# Tuning a minibinder against an anti-sigma factor antagonist

The target is the anti-sigma factor antagonist from Saccharomonospora piscinae.

Target sequence: MTQSCTTRITHHDAITVLRLHGELDLLGTQELGKELEQACEAAQRGVVADLTGLTFLSSSGLSQLLRLADVCARRKVELRVLAPTRVTYRPLQITGLDQQLTVLTSTLDEALASLDPAATSATADAVAG

Starting binder sequence: SLARALYRIARALSKGNASDAELESYIRYLEEYLENDPLDDDQRDFAEQLISEIREILRARRQ

Structure prediction before any mutation:
Amino acid sequence: MTQSCTTRITHHDAITVLRLHGELDLLGTQELGKELEQACEAAQRGVVADLTGLTFLSSSGLSQLLRLADVCARRKVELRVLAPTRVTYRPLQITGLDQQLTVLTSTLDEALASLDPAATSATADAVAG
Amino acid sequence: SLARALYRIARALSKGNASDAELESYIRYLEEYLENDPLDDDQRDFAEQLISEIREILRARRQ
């Protein structure tokens, strides 16, 4: 059984993590796009698109990330794109999507921390206090 | 700029409804950058790969 790209979807509290492996190209987006979009439709507070396992990210893959961002924005769900490898961050830089999306080049733990209410509420604490 | 052109094309492709004429215009845009602009290797590779994907979309539609 040969697939261009695979996904593993996990949940960390109210955060949905989309772990991708393989090549996110035209074929990969045709195979996975609906599943990824449905996960964003069902997400509660946030989504991490974890691209660490990708070996290739094409323009079709970037278009898929834009579709996920559109779903998240409509649902008022936070999106983080974890792109720690050159294979993933260079396409984002070249297209300027690193300026349009919240892109992290660190670890999944750090991406999850960026969505932790305690971390994001530091500013909100000033307001509430 | 190439980044702006690539972003616009990626956004259009995300909608999935570009006409054949629009897809062909994207190829011409990208070919113009490849011919006329100083691109680094990564930019050149990405633009060429994007042209290849657009051509595959067109080929699939015409069969």

None of these binders has been made or tested, and all structures and binding effects are computed predictions.

## 1. Position 57

Ile57, in the binder's third helix, makes no lasting contact with the target. What follows from changing isoleucine 57 to arginine?

The mutant underperforms the starting design in silico. The arginine only grazes the target's Leu26 and Ser60, and a charged group is probably a poor neighbor for the nonpolar leucine. Ile57 stays.

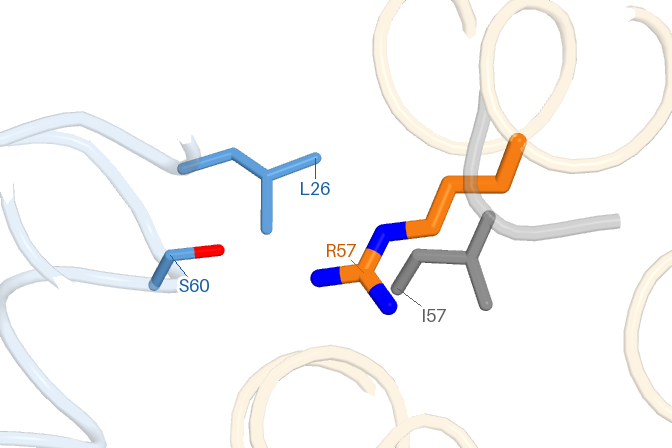
Isoleucine 57 to arginine near Leu26 and Ser60, with the old side chain gray, the new one orange and target residues blue. Dashes in these pictures mark polar contacts in a single prediction; only those that persist from model to model count as bonds in the text.

## 2. Position 3

Ala3, in the binder's first helix, just brushes the target's Ile94, Thr95 and Gly96. How does the replacement of alanine 3 by glutamine fare?

The predicted effect is strongly positive, and this becomes the best design so far. Gln3 rests against the target's Thr95 and Gly96 and hydrogen-bonds to the backbone of its Gln93. The longer side chain seems to cover surface that alanine could hardly reach.

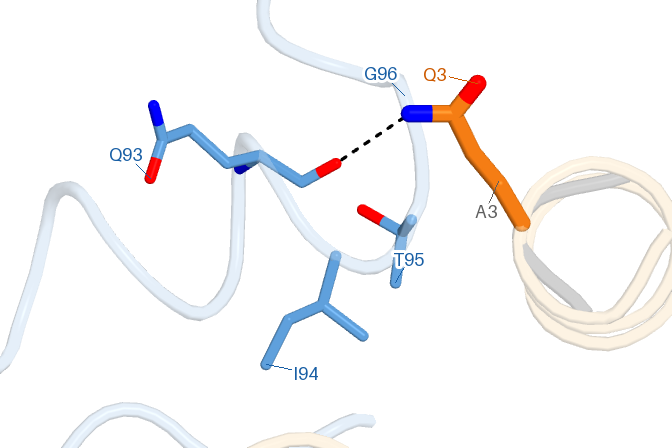
Alanine 3 to glutamine, with target residues Gln93, Ile94, Thr95 and Gly96.

## 3. Position 11

The binder's Arg11 lies against the target's Leu66 and forms a salt bridge with its Asp70. What does changing arginine 11 to lysine do?

By the model, this mutant is less likely to bind than the best design so far. Lysine keeps the salt bridge but loses Leu66, which suggests that arginine's broader, longer side chain supplies useful packing as well as charge. Arg11 stays.

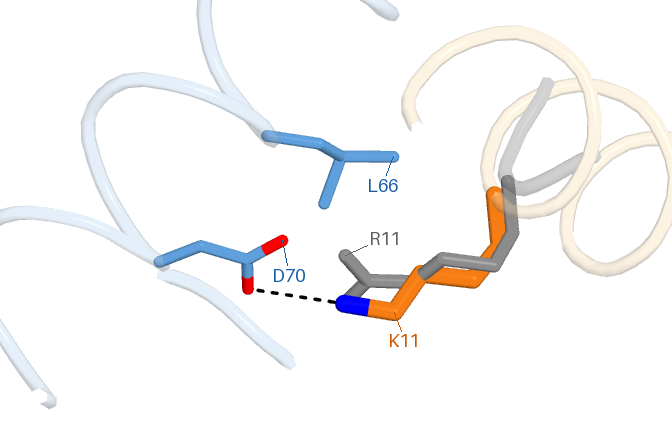
Arginine 11 to lysine, with target residues Leu66 and Asp70.

## 4. Position 14

Ser14, in the binder's first helix, touches the target's Ser63, and its backbone hydrogen-bonds to the target's Arg67. What comes of serine 14 to glutamine?

The replacement is predicted to be very damaging and is dropped. Gln14 keeps those contacts, packs against Arg67 and adds a hydrogen bond to the target's Asp70. However, the binder's Gln49 and Glu53 lose hydrogen bonds to the target backbone, and its Glu56 leaves the target's Leu26. Extra bulk here may disturb how the whole binder sits.

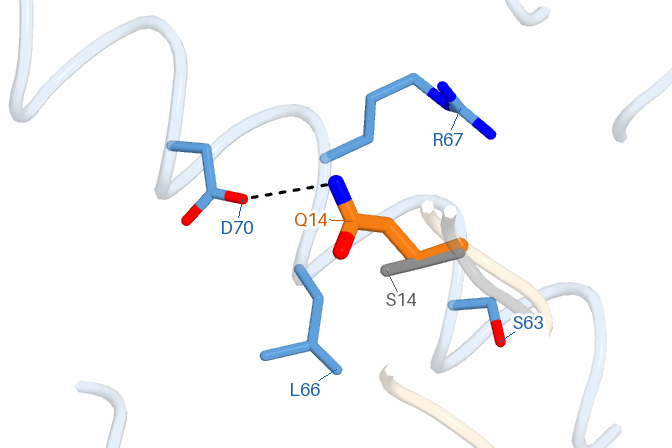
Serine 14 to glutamine, with target residues Ser63, Leu66, Arg67 and Asp70.

## 5. Positions 14 and 53

While the binder's Ser14 meets the target's Ser63 and Arg67, its Glu53 hydrogen-bonds to the target's Ser58, Ser59 and Ser60 and to the backbone of Leu26, which it also packs against. What if serine 14 goes to aspartate and glutamate 53 to arginine?

The pair badly underperforms in silico and is discarded. No reliable bound arrangement emerges. Arginine cannot accept hydrogen bonds as glutamate does, which is a plausible cause, but either replacement could be responsible.

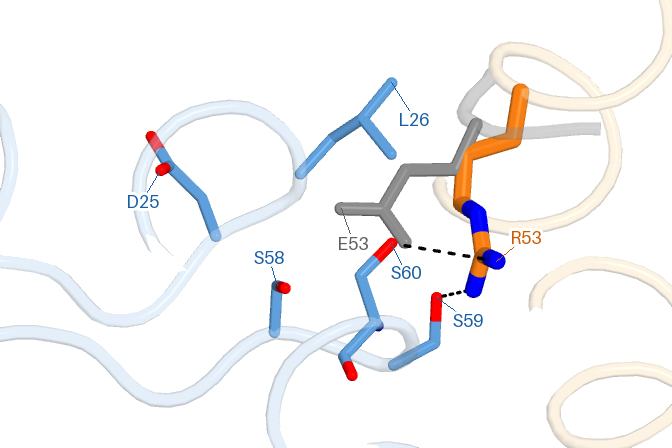
Glutamate 53 to arginine, with target residues Asp25, Leu26, Ser58, Ser59 and Ser60.

## 6. Position 14

The binder still has Ser14 beside the target's Ser63 and Arg67. How does serine 14 to asparagine, a shorter amide than glutamine, compare with the best design so far?

The predicted effect is strongly negative, so serine remains. Asn14 adds packing and a hydrogen bond to Arg67, yet the binder's third helix loses the same contacts as with glutamine. Even a modest increase in size appears costly.

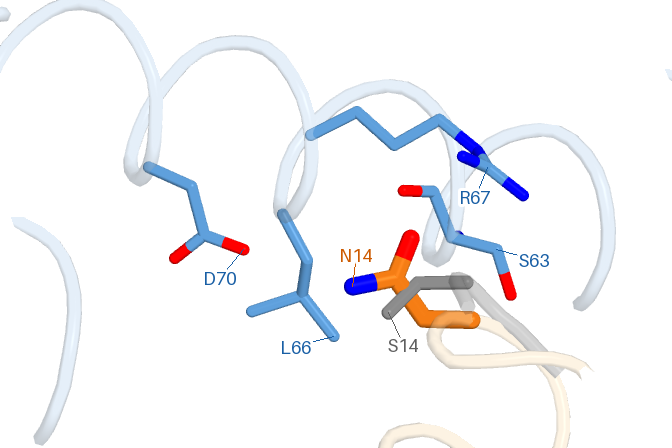
Serine 14 to asparagine, with target residues Ser63, Leu66, Arg67 and Asp70.

## 7. Positions 40 and 60

Asp40, in a binder loop, forms a salt bridge with the target's Arg90, while Ala60 in the third helix has no steady partner. What is the result of aspartate 40 to leucine together with alanine 60 to glutamine?

This mutant outperforms the best design so far in silico and takes its place. Leu40 hardly meets Arg90, but Gln60 hydrogen-bonds to the target's Gln30. The binder's Asp42 takes over from its Gln43 in packing against the target's Ile94, and its Gln49 and Glu53 lose hydrogen bonds to the target's Ser59.

The lost salt bridge may be affordable because Asp42 still pairs with Arg90. Neither replacement can be credited on its own.

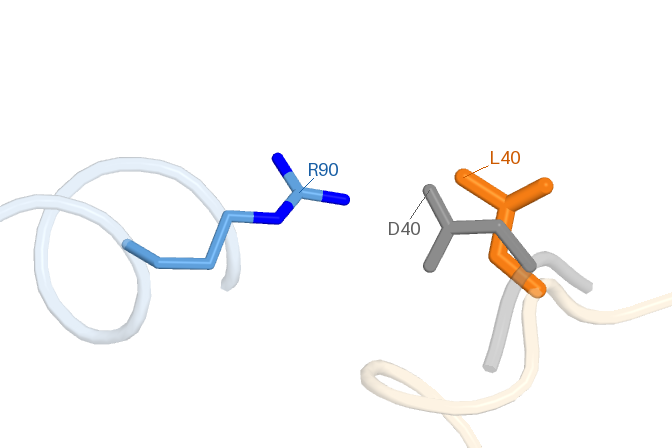
Aspartate 40 to leucine, with target residue Arg90.

## 8. Position 14

The binder's Ser14 now lies against both Ser63 and Arg67 of the target. Does changing serine 14 to alanine make a difference?

The replacement is predicted to be tolerated, without a gain, and is not adopted. Ala14 no longer packs against Arg67 but keeps Ser63 and the backbone hydrogen bond, and the backbone of the binder's Leu13 now bonds to Arg67 too. Small size seems to matter more than serine's hydroxyl.

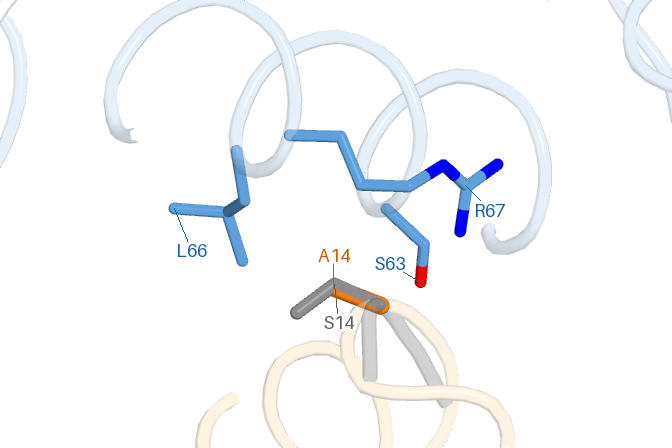
Serine 14 to alanine, with target residues Ser63, Leu66 and Arg67.

## 9. Position 49

Gln49, in the binder's third helix, leans on the target's Phe56. What happens with glutamine 49 to phenylalanine?

The model finds this mutant far less likely to bind and cannot place it with confidence. Aromatic rings often pack well together, but a rigid ring may fit poorly at this partly polar site. That explanation is tentative, and Gln49 stays.

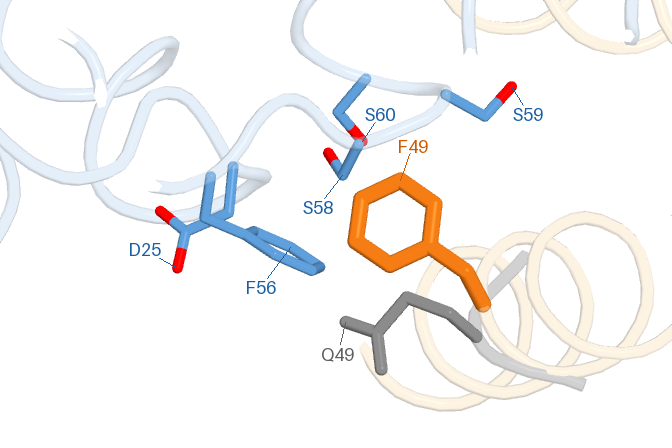
Glutamine 49 to phenylalanine, overlaid on the earlier design's pose, with target residues Asp25, Phe56, Ser58, Ser59 and Ser60.

## 10. Position 9

Ile9, in the binder's first helix, has no regular contact with the target. Does changing isoleucine 9 to valine matter?

The predicted effect is negative, and isoleucine is retained. Valine has no steady target partner either, so the contacts offer no explanation. Its smaller side chain might support the binder's own fold less well.

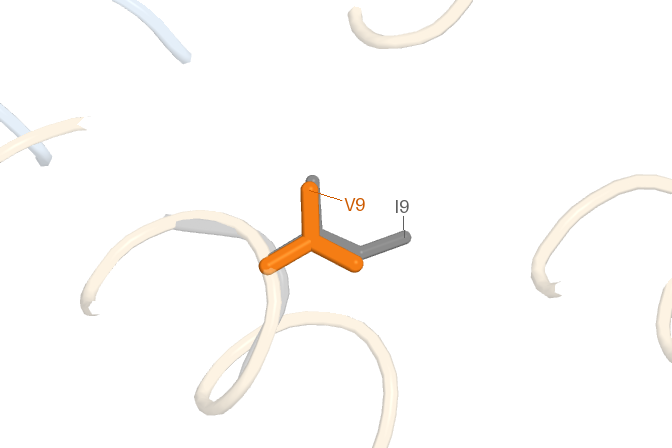
Isoleucine 9 to valine, with no target residue near enough to draw.

## 11. Position 14

With the binder's Ser14 still against the target's Ser63 and Arg67, what does serine 14 to tryptophan bring?

The mutant underperforms by a wide margin in silico and is set aside. Trp14 keeps the old contacts and reaches the target's Asp70, and the binder's third helix even regains contacts with the target's Ile94 and Ser59. These additions do not explain the result, although it fits a preference for a small residue here.

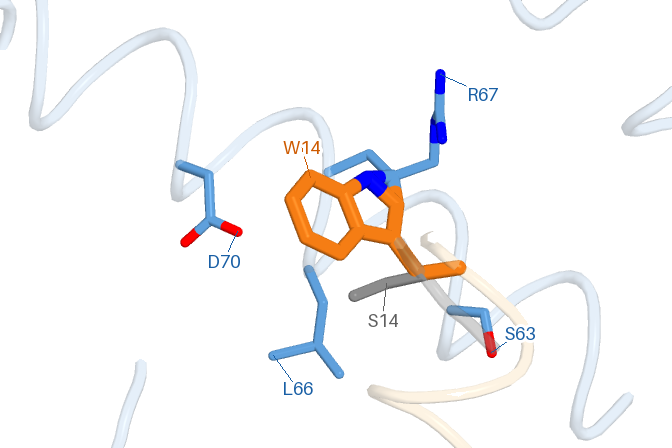
Serine 14 to tryptophan, with target residues Ser63, Leu66, Arg67 and Asp70.

## 12. Positions 13 and 14

The binder's Leu13 skims the target's Ser63, next to where Ser14 meets Ser63 and Arg67. How do leucine 13 to isoleucine and serine 14 to alanine fare together?

The combination is predicted to be highly damaging, with no trustworthy docked structure, and is not kept. Since Ala14 alone is tolerated, suspicion falls on Ile13 or on the pairing. Isoleucine branches close to the backbone and may crowd this stretch of helix.

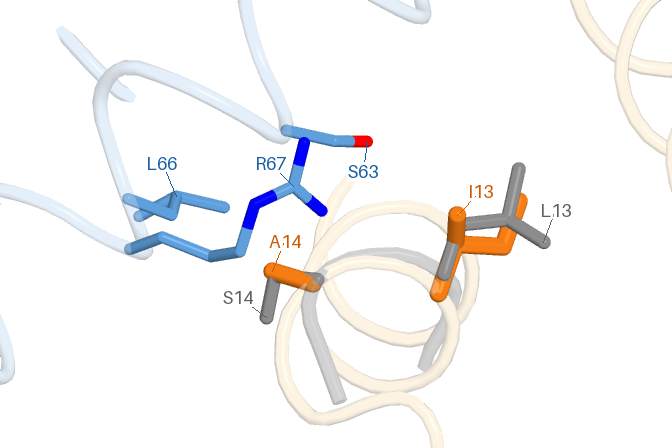
Leucine 13 to isoleucine and serine 14 to alanine, with target residues Ser63, Leu66 and Arg67.

## 13. Positions 42 and 53

The binder's Asp42 forms salt bridges with the target's Arg86 and Arg90 and packs against Arg90 and Ile94. Its Glu53 bonds to the target's Ser58, Ser60 and Leu26 backbone. What if aspartate 42 becomes asparagine and glutamate 53 becomes histidine?

Binding becomes much less likely, by the model, so both acids stay. Asn42 retains only Ile94, and His53 only Ser60. The binder's Ile57, which has come to rest on Leu26, loses that contact, while its Ser14 picks up the target's Leu66. Losing the salt bridges and much of the hydrogen bonding probably explains the drop, though their shares cannot be separated.

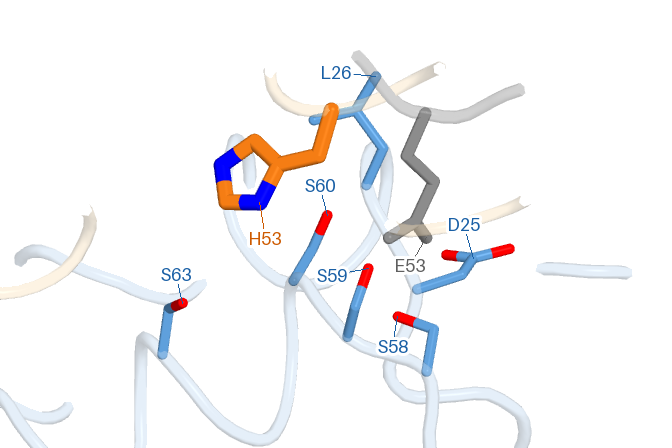
Glutamate 53 to histidine, with target residues Asp25, Leu26, Ser58, Ser59, Ser60 and Ser63.

## 14. Position 43

Gln43, in the binder's third helix, has only glancing contact with the target's Arg90 and Ile94. What is the effect of glutamine 43 to asparagine?

It is predicted to be severely negative, and the mutant, whose placement is uncertain, is dropped. Such slight contacts do not account for this. Asparagine favors helices less than glutamine does and might unsettle the segment carrying the binder's Asp42 and Phe46.

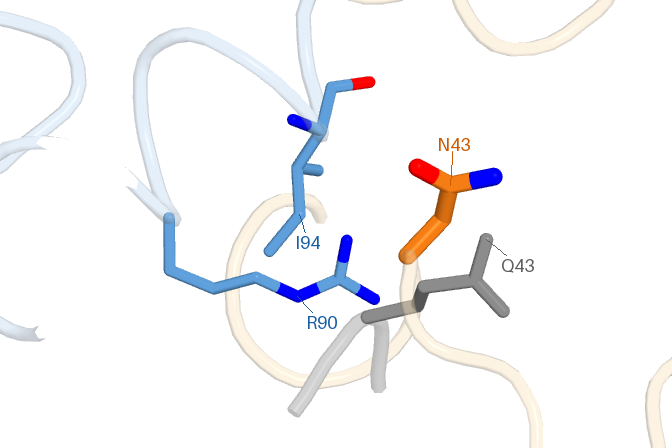
Glutamine 43 to asparagine, overlaid on the earlier design's pose, with target residues Arg90 and Ile94.

## 15. Positions 3 and 13

The binder's Gln3 covers the target's Thr95 and Gly96 and bonds to its Gln93 backbone, while Leu13 lightly touches the target's Ser63. Where do glutamine 3 to lysine and leucine 13 to glutamate lead?

The mutant performs about level with the best design so far in silico and is not carried forward. Lys3 keeps the packing without the hydrogen bond, and the backbone of Glu13 bonds to the target's Arg67. Reach may be what counts at position 3, although the replacements could offset each other.

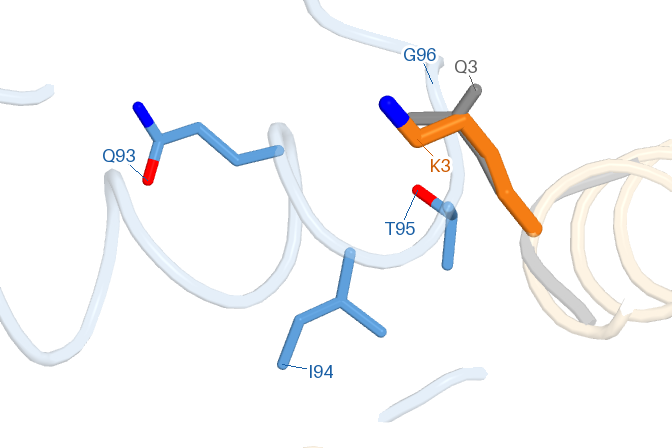
Glutamine 3 to lysine, with target residues Gln93, Ile94, Thr95 and Gly96.

## 16. Position 7

Tyr7, in the binder's first helix, sits against the target's Leu97 and Gln100. What changes with tyrosine 7 to phenylalanine?

The predicted effect is roughly neutral, and tyrosine stays. Phe7 touches the same residues, which suggests that the ring does the work and the hydroxyl adds little.

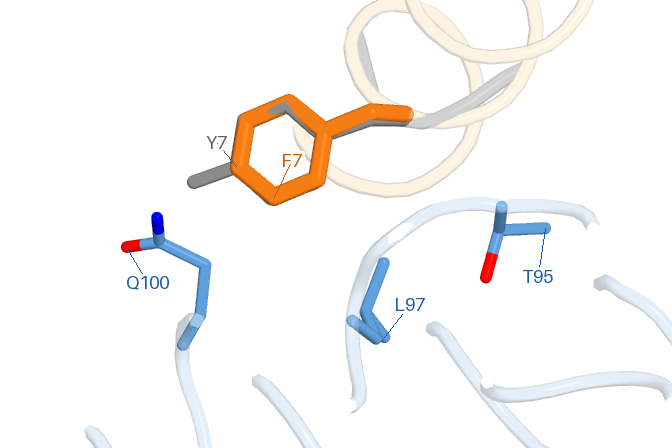
Tyrosine 7 to phenylalanine, with target residues Thr95, Leu97 and Gln100.

## 17. Position 15

The binder's Lys15 only just reaches the target's Arg67. How does lysine 15 to arginine turn out?

By the model, the mutant is about as likely to bind as before, so it is not adopted. Arg15 finds no steady partner, though the binder's Leu13 backbone gains a hydrogen bond to Arg67. This side chain probably contributes little to the interface.

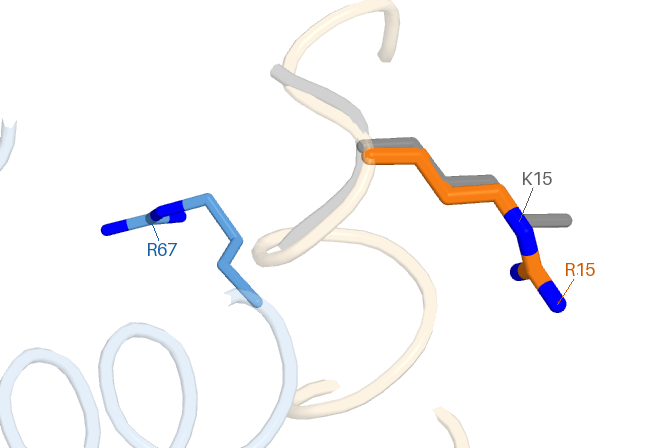
Lysine 15 to arginine, with target residue Arg67.

## What the target favors

The best design overall is mutant 7, which carries alanine 3 to glutamine, aspartate 40 to leucine and alanine 60 to glutamine. It far outperforms the start in silico, and its interface is modelled with confidence.

Final binder sequence: SLQRALYRIARALSKGNASDAELESYIRYLEEYLENDPLLDDQRDFAEQLISEIREILRQRRQ

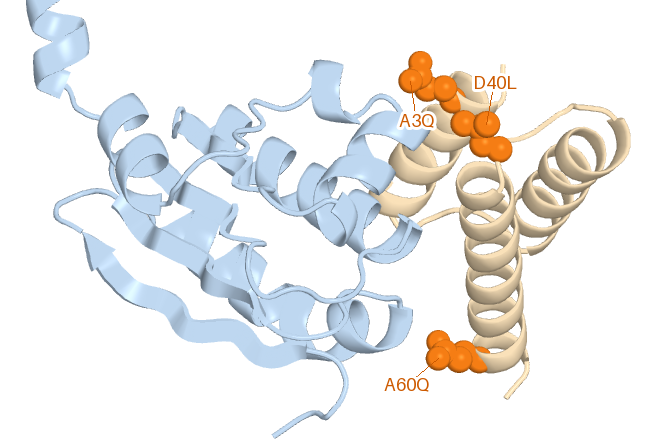
The final complex, with the target pale blue, the binder pale orange and side chains that differ from the start as orange spheres.

On the binder's first helix, the predictions favor a long side chain at position 3 against the target's Thr95 and Gly96, and an aromatic ring at 7 against its Leu97 and Gln100. They prefer arginine at 11, spanning the target's Leu66 and Asp70, and serine or alanine at 14, beside its Ser63 and Arg67.

On the third helix, they favor keeping Asp42 opposite the target's Arg86 and Arg90, and Glu53 at its Ser58, Ser60 and Leu26 backbone, though these were changed only in paired mutants. Glutamine suits position 49, by the target's Phe56, and Gln60 reaches its Gln30. The binder's Phe46 fills a patch lined by the target's Leu62, Pro91, Ile94 and Thr95. Like the binder's Leu6, Ala10, Leu50 and Glu56, it contacts the target in the model but was never varied.

The predictions discourage larger residues at binder position 14, phenylalanine at 49, arginine at 57 and probably isoleucine at 13. They also disfavor shortening the binder's Ile9 to valine or its Gln43 to asparagine, even though these residues have little or no contact with the target.